The target is the sensory histidine kinase AtoS from Gammaproteobacteria.

Target sequence: MAVIAIDRQGDVTTMNPAAEVITGYQRHELVGQPYSMLFDNTQFYSPVLDTLEHGTEHVALEISFPGRDRTIELSVTTSRIHNTHGEMIGALVIFSDLTARKRNPAPHGASRNASPHWVS

Starting minibinder sequence: MAALVRHRLRQAKNHQQRVAAVREGLRILLEERAGAGDGEDDDTRFTLLKVRLVKAIIENVDDEDETMALVDIATDGLP

Backbone model:
């Protein structure tokens, strides 16, 4: 299970080794950088942004993550983080790679071929 | 469970005491899981309990390397 913590500005403060494996980024590449480097498939609204702005707790939300070499299907959970004074200081992002859990590329039903990658 | 883990993490003097706090939180969570059904709502609640355990660690452990080690213990001990 991968873990990323971000601050109120959306910058990564912490990530564990599982997060490095799934995202393809090392901790030293991302700590101090915007979390938006990791997501853009929900450009109109992001579960992480929604948690930061509204306090919404997303649980096991399935999203497509644009990994360094391929899109990865993730189960994502997001929640606010507070300091010892009860002040919100950021958000926690917990995620798992659904592909590694034998979540095959969806049964090759019609919808997955809507935009083939033939340009590459 | 989360309040207990937070309290013990704040009182802990060393890594082994913090590990013990996290493992006790895990034990309580797994006992609660065993008493619940296996419905999808129970899986969601279980996921939220895991999140709360990880939050307690991140919010109450100052050292980054220790924080991640404790998070690994919490996440590896859970289904």
């Amino acid at each position: 299970m991968a873990v990323i913590a971000i601050d109120r500005q959306g910058d990564v403060t912490t990530m564990n080794p599982a997060a490095e494996v799934i995202t393809g980024y090392q901790r030293h590449e991302l700590v101090g950088q915007p979390y938006s480097m990791l997501f853009d498939n929900t450009q109109f609204y992001s579960p992480v942004l929604d948690t930061l702005e509204h306090g919404t707790e997303h649980v096991a939300l399935e999203i497509s993550f644009p990994g360094r070499d391929r899109t990865i299907e993730l189960s994502v959970t997001t929640s606010r983080i507070h300091n010892t004074h009860g002040e919100m200081i950021g958000a926690l992002v917990i995620f798992s790679d659904l592909t590694a859990r034998k979540r095959n590329p969806a049964p090759h039903g019609a919808s997955r071929n809507a935009s083939p990658h033939w340009v590459s | 469970m989360a309040a207990l883990v937070r309290h013990r993490l704040r009182q802990a003097k060393n890594h082994q005491q913090r590990v013990a706090a996290v493992r006790e939180g895990l034990r309580i969570l797994l006992e609660e899981r065993a008493g619940a059904g296996d419905g999808e709502d129970d899986d969601t609640r279980f996921t939220l309990l895991k999140v709360r355990l990880v939050k307690a660690i991140i919010e109450n452990v100052d050292d980054e390397d220790e924080t991640m080690a404790l998070v690994d213990i919490a996440t590896d001990g859970l289904p």

All structures and binding outcomes described here are predicted by computation rather than measured in an experiment.

The first step makes the mutation Q16E in helix 2 of the binder, where the glutamine has no steady contact with the target. Predicted binding is about the same, so the starting design remains the baseline, the best design so far. The glutamate makes no steady contact either, and its charge probably lies too far from the target to matter.

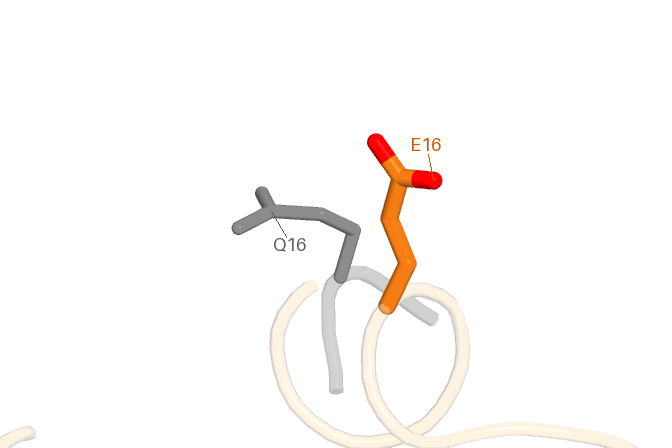
Close-up of Q16E, with the old side chain in gray and the new one in orange; target residues, otherwise blue, are too distant to be drawn. The close-ups each come from a single predicted structure, whose polar contacts are dashed; the description keeps to bonds found in a majority of the models.

Binder residue I58, in helix 3, rests against target I81, and I58V shortens it by one carbon. The variant is expected to bind about as well as the baseline and is not kept. Valine still reaches I81, which suggests that either branched hydrophobic side chain can supply this contact.

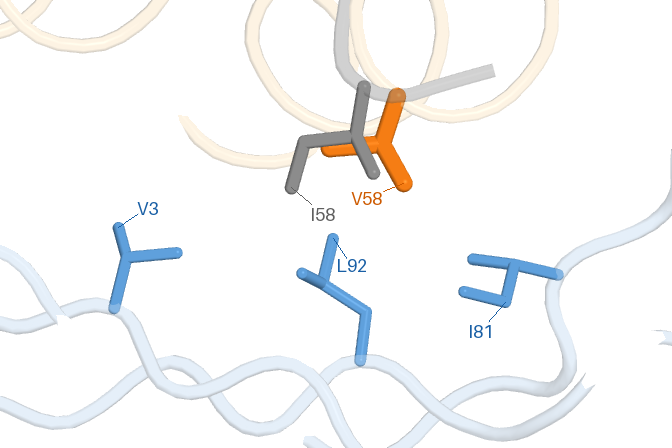
I58V, shown with target residues V3, I81 and L92.

In helix 4, E64D shortens a glutamate that only grazes target T13. The mutation is predicted neither to improve nor to impair binding appreciably, and the baseline stands. Aspartate has no steady contact with the target. Since the charge is conserved and the old contact is marginal, there is presumably little to lose.

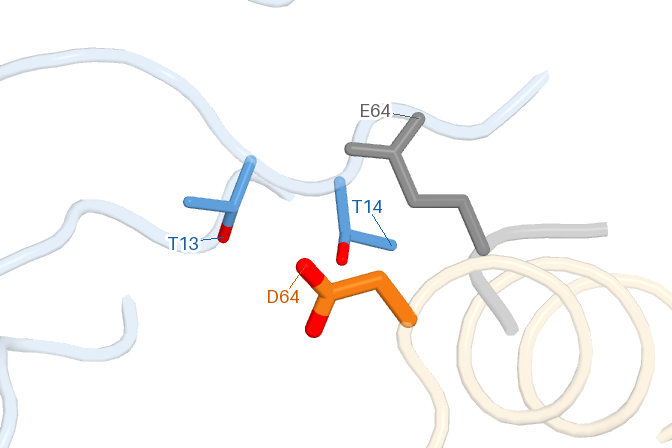
E64D, shown with target residues T13 and T14.

The next mutation, E59Q, removes the charge from a helix 3 glutamate that lies against target I81 and H82 and hydrogen bonds to the H82 backbone. The predicted stability of the complex hardly changes, and E59 stays. Glutamine preserves both the packing and the hydrogen bond, so the negative charge appears dispensable. Elsewhere, binder T47 takes over from binder V51 in touching target T77.

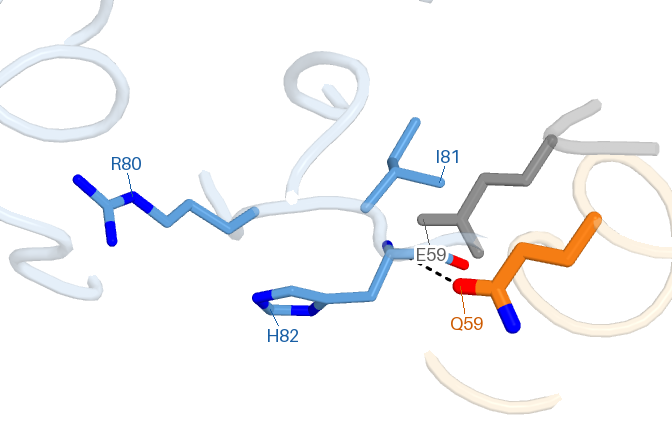
E59Q beside target residues R80, I81 and H82.

One turn earlier in the same helix, K55 hydrogen bonds to target S79 and the backbone of target R80, and also leans on target L92. This step replaces it with methionine. K55M is a poorer predicted binder and is discarded. The variant cannot be placed on the target with confidence, so its contacts are unknown. A likely explanation is that methionine, though long and flexible like lysine, lacks the amino group that donates those hydrogen bonds.

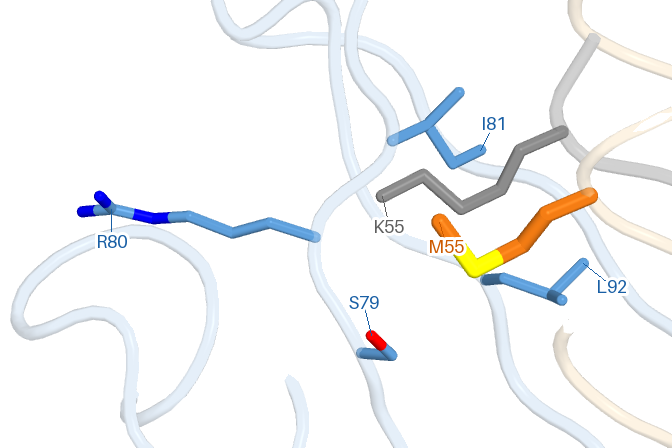
K55M, shown with target residues S79, R80, I81 and L92.

T75P puts a proline into helix 4, in place of a threonine that touches target M1. The result is a comparable predicted binder, and the baseline is unchanged. Proline maintains the M1 contact, while binder M68 gains one with target M15. Proline often disrupts helices, but may be tolerated here because it lies near the end of the chain.

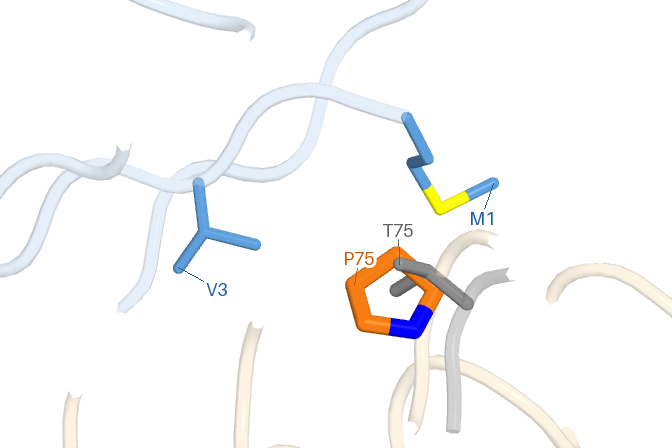
T75P beside target residues M1 and V3.

E64R reverses the charge of the helix 4 glutamate that brushes target T13. This mutation is predicted to improve binding greatly, and the variant becomes the baseline. Arginine packs against T13, and binder L78, in the terminal loop, gains a backbone-to-backbone hydrogen bond with target M1. The longer side chain may help seat this end of the binder, as the short, acidic aspartate does not, although the effects of reach and charge cannot be separated.

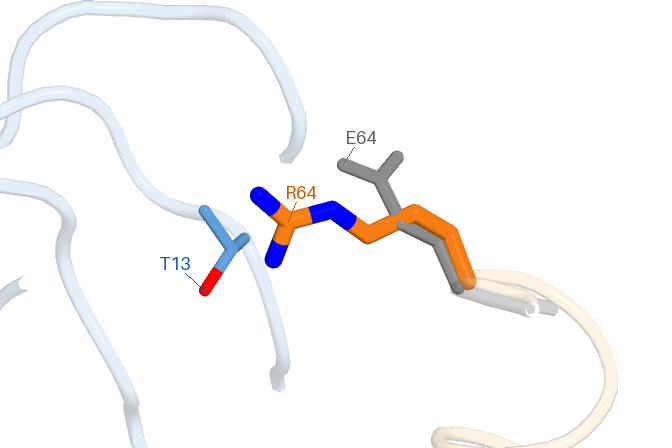
E64R with target residue T13, the old binder superimposed on the new pose.

With R64 in place, E59W substitutes tryptophan for the glutamate that contacts target I81 and H82 and bonds to the H82 backbone. It is predicted to destabilize the complex severely and is rejected. No reliable binding pose emerges. Because glutamine is tolerated here, loss of charge is an unlikely cause; more plausibly, the large, rigid indole ring does not fit.

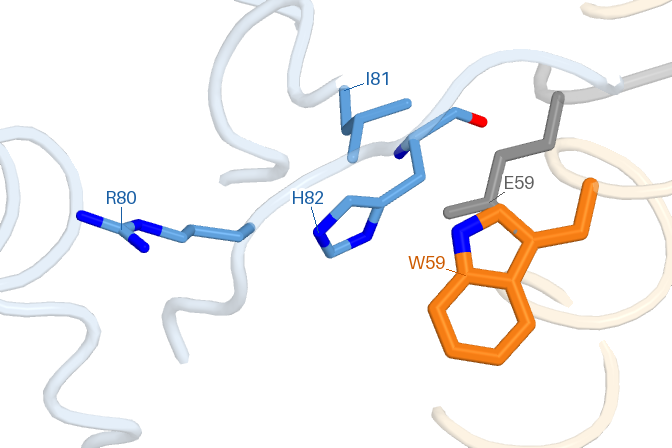
E59W, shown with target residues R80, I81 and H82.

E59I exchanges the same glutamate, with its packing and its hydrogen bond to target H82, for a branched hydrophobic residue. Binding is expected to be about as strong as before, so the baseline retains E59. Isoleucine gives up the hydrogen bond but lies against target I81, H82 and N83. The added packing may compensate, which suggests that moderate size matters more here than polarity.

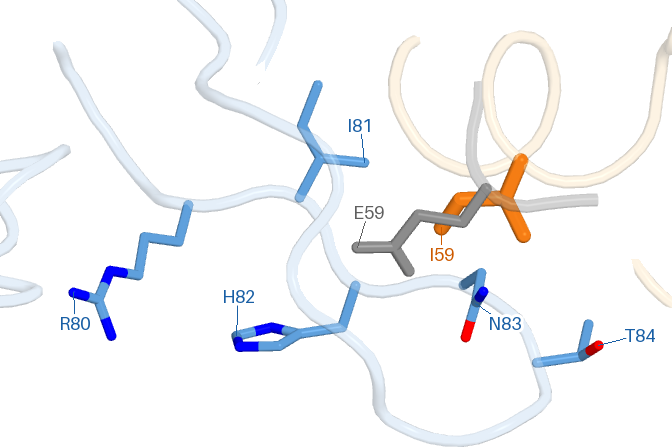
E59I beside target residues R80, I81, H82, N83 and T84.

In helix 2, L26K replaces a leucine that has no steady contact with the target. The variant is a better predicted binder and is carried forward as the baseline. Lysine makes no steady contact either, so the interface contacts do not explain the gain. An indirect effect on the binder's fold or overall charge is possible.

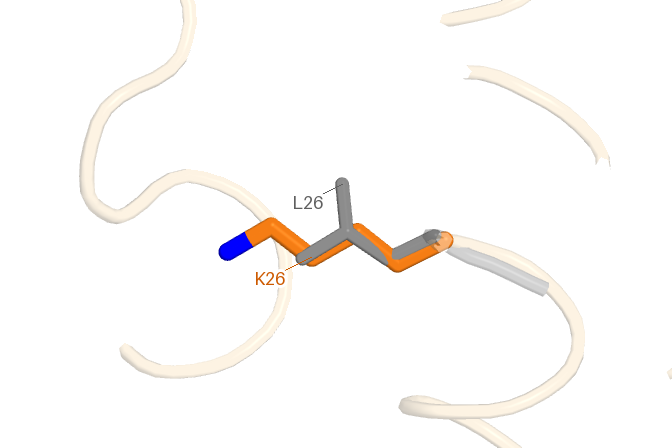
L26K, with no target residue near enough to be drawn.

The next step, K50V, changes a helix 3 lysine that lies against target M1. The mutation is predicted to stabilize the complex and joins E64R and L26K in the baseline. Valine touches both M1 and I94 of the target, and a compact nonpolar side chain probably suits this hydrophobic surface better than a charged one.

Other contacts shift as well and may contribute. Binder D43 forms a salt bridge with target R101, binder F46 meets target M1, and binder E40 comes near the like charge of target E62. Meanwhile, binder K55 no longer packs against target L92, nor binder T75 and L78 against target M1.

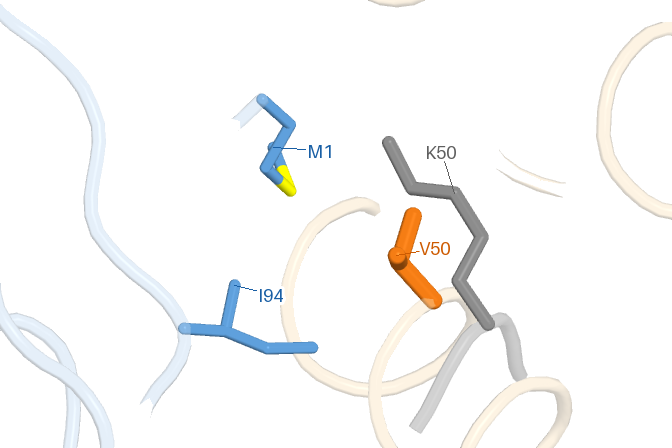
K50V, shown with target residues M1 and I94.

E40A removes the helix 3 carboxylate that now sits close to target E62. Predicted binding is essentially unchanged, and the mutation is not retained. Alanine has no steady target contact. Although like charges repel, this pair seems to cost little, perhaps because water screens it.

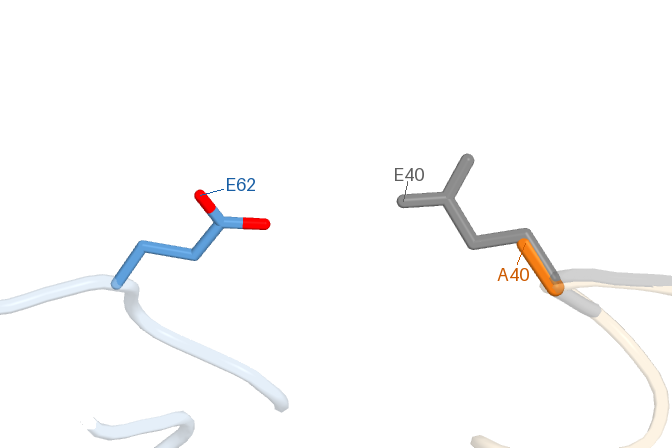
E40A, shown with target residue E62.

In the binder's terminal loop, L78F alters a residue whose backbone hydrogen bonds to that of target M1. The variant is expected to be neither a stronger nor a weaker binder, so leucine stays. Phenylalanine keeps the bond, as is reasonable for an interaction that uses no side-chain atoms. Binder E40 also ceases to lie close to target E62, again without evident benefit.

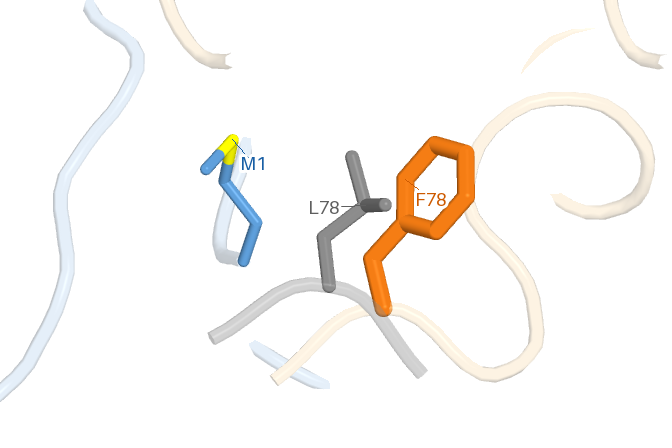
L78F beside target residue M1.

V54I adds a carbon to a helix 3 valine nestled against target V3, L92 and I94. The complex is predicted to be about equally stable, and the baseline holds. Isoleucine touches the same residues, so this hydrophobic patch apparently has room for the extra carbon but offers it no new partner.

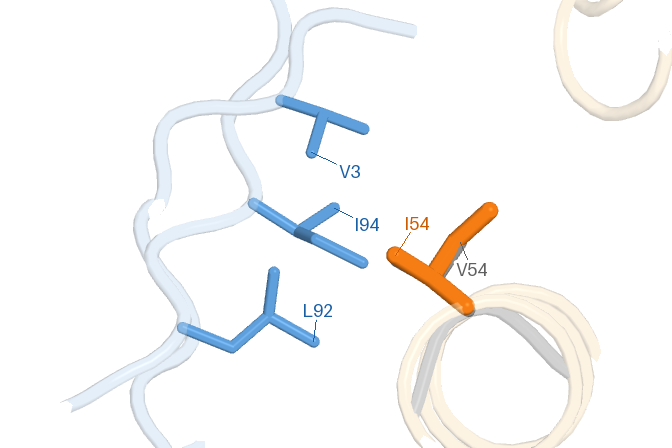
V54I, shown with target residues V3, L92 and I94.

Also in helix 3, L48V shortens a leucine that rests on target V59. This makes little difference to predicted binding, and L48 is kept. Valine only just reaches V59, which suggests that close packing at this spot contributes little.

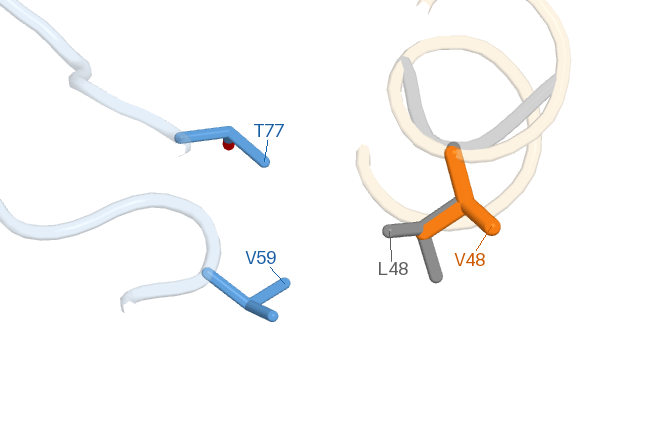
L48V beside target residues V59 and T77.

I58V is now tested on the current baseline, where the isoleucine still contacts target I81. The variant is an equivalent predicted binder and is set aside. As in the starting design, valine preserves the I81 contact, so the extra carbon of isoleucine seems unnecessary in either background.

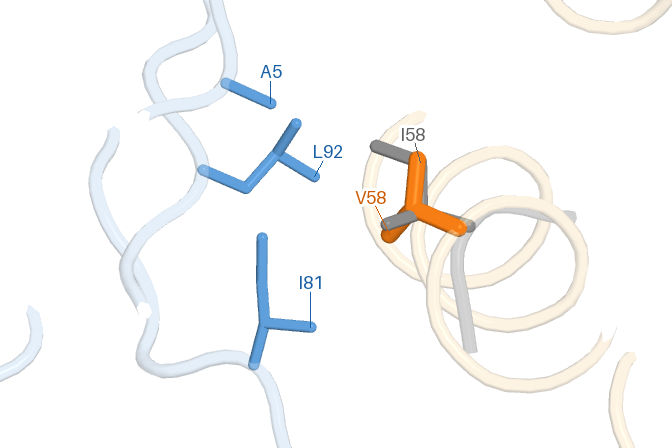
I58V, shown with target residues A5, I81 and L92.

M68Q introduces a polar amide in helix 4, where methionine lies against target T14, R27 and V31. No clear change in binding is predicted, and methionine remains. Glutamine keeps the R27 contact and hydrogen bonds to the backbone of target M15, but leaves T14 and V31. Binder V54 also loses its contact with target I94, and binder P79 its backbone hydrogen bond with target M1. The gain and the losses may roughly cancel.

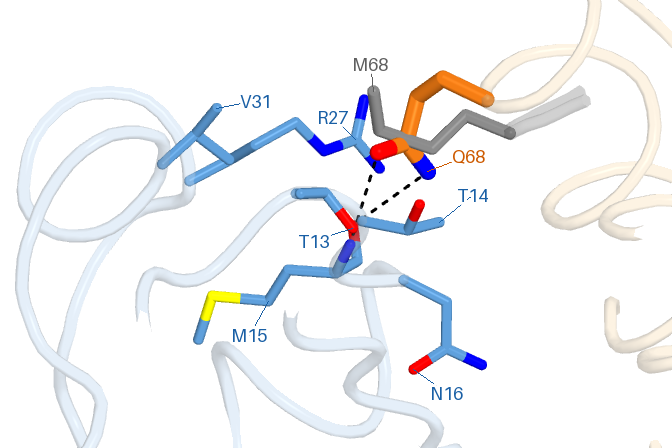
M68Q with target residues including T14, M15, R27 and V31.

V51T swaps a methyl group for a hydroxyl on a helix 3 valine that touches target I94. The variant is expected to bind much like the baseline and is not adopted. Threonine still meets I94, probably because its shape resembles that of valine. Elsewhere, binder D43 moves its salt bridge from target R101 to target R103, and binder R33 comes near the like charge of R103.

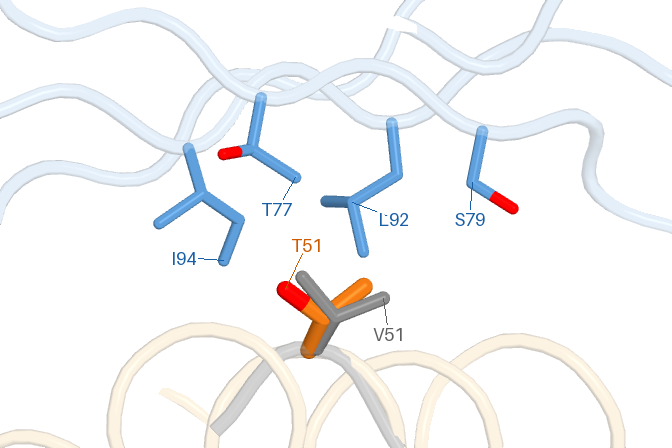
V51T, shown with target residues T77, S79, L92 and I94.

The best design of the series carries L26K, K50V and E64R. It is a far better predicted binder than the starting design, and its interface is modelled with confidence.

Final sequence: MAALVRHRLRQAKNHQQRVAAVREGKRILLEERAGAGDGEDDDTRFTLLVVRLVKAIIENVDDRDETMALVDIATDGLP

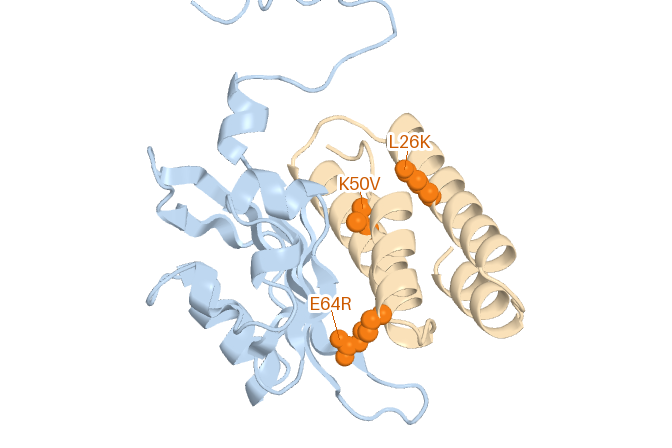
The whole final complex, with the target in pale blue, the binder in pale orange and the side chains that differ from the start as orange spheres.

Against AtoS, the predictions favor a binder whose helix 3 lays compact, largely nonpolar side chains at positions 50, 51, 54 and 58 across target M1, V3, I81, L92 and I94. Valine is preferred to lysine at position 50, while threonine at 51, isoleucine at 54 and valine at 58 are each tolerated. Beside this patch, the predictions favor lysine at binder position 55, hydrogen bonding to target S79 and the R80 backbone, and a medium-sized residue at position 59, whether glutamate, glutamine or isoleucine. Methionine at 55 and especially tryptophan at 59 are the substitutions to avoid.

In helix 4, arginine is strongly favored over an acidic residue at position 64, although its contact with target T13 is not among the steady ones in the final model. Lysine at binder position 26 is also favored, for no reason visible in the contacts. The final model further pairs binder D43 and D72 with target R101 and R27 in salt bridges, and the backbones of binder L78 and P79 with that of target M1, but no step isolates what these interactions add to predicted binding.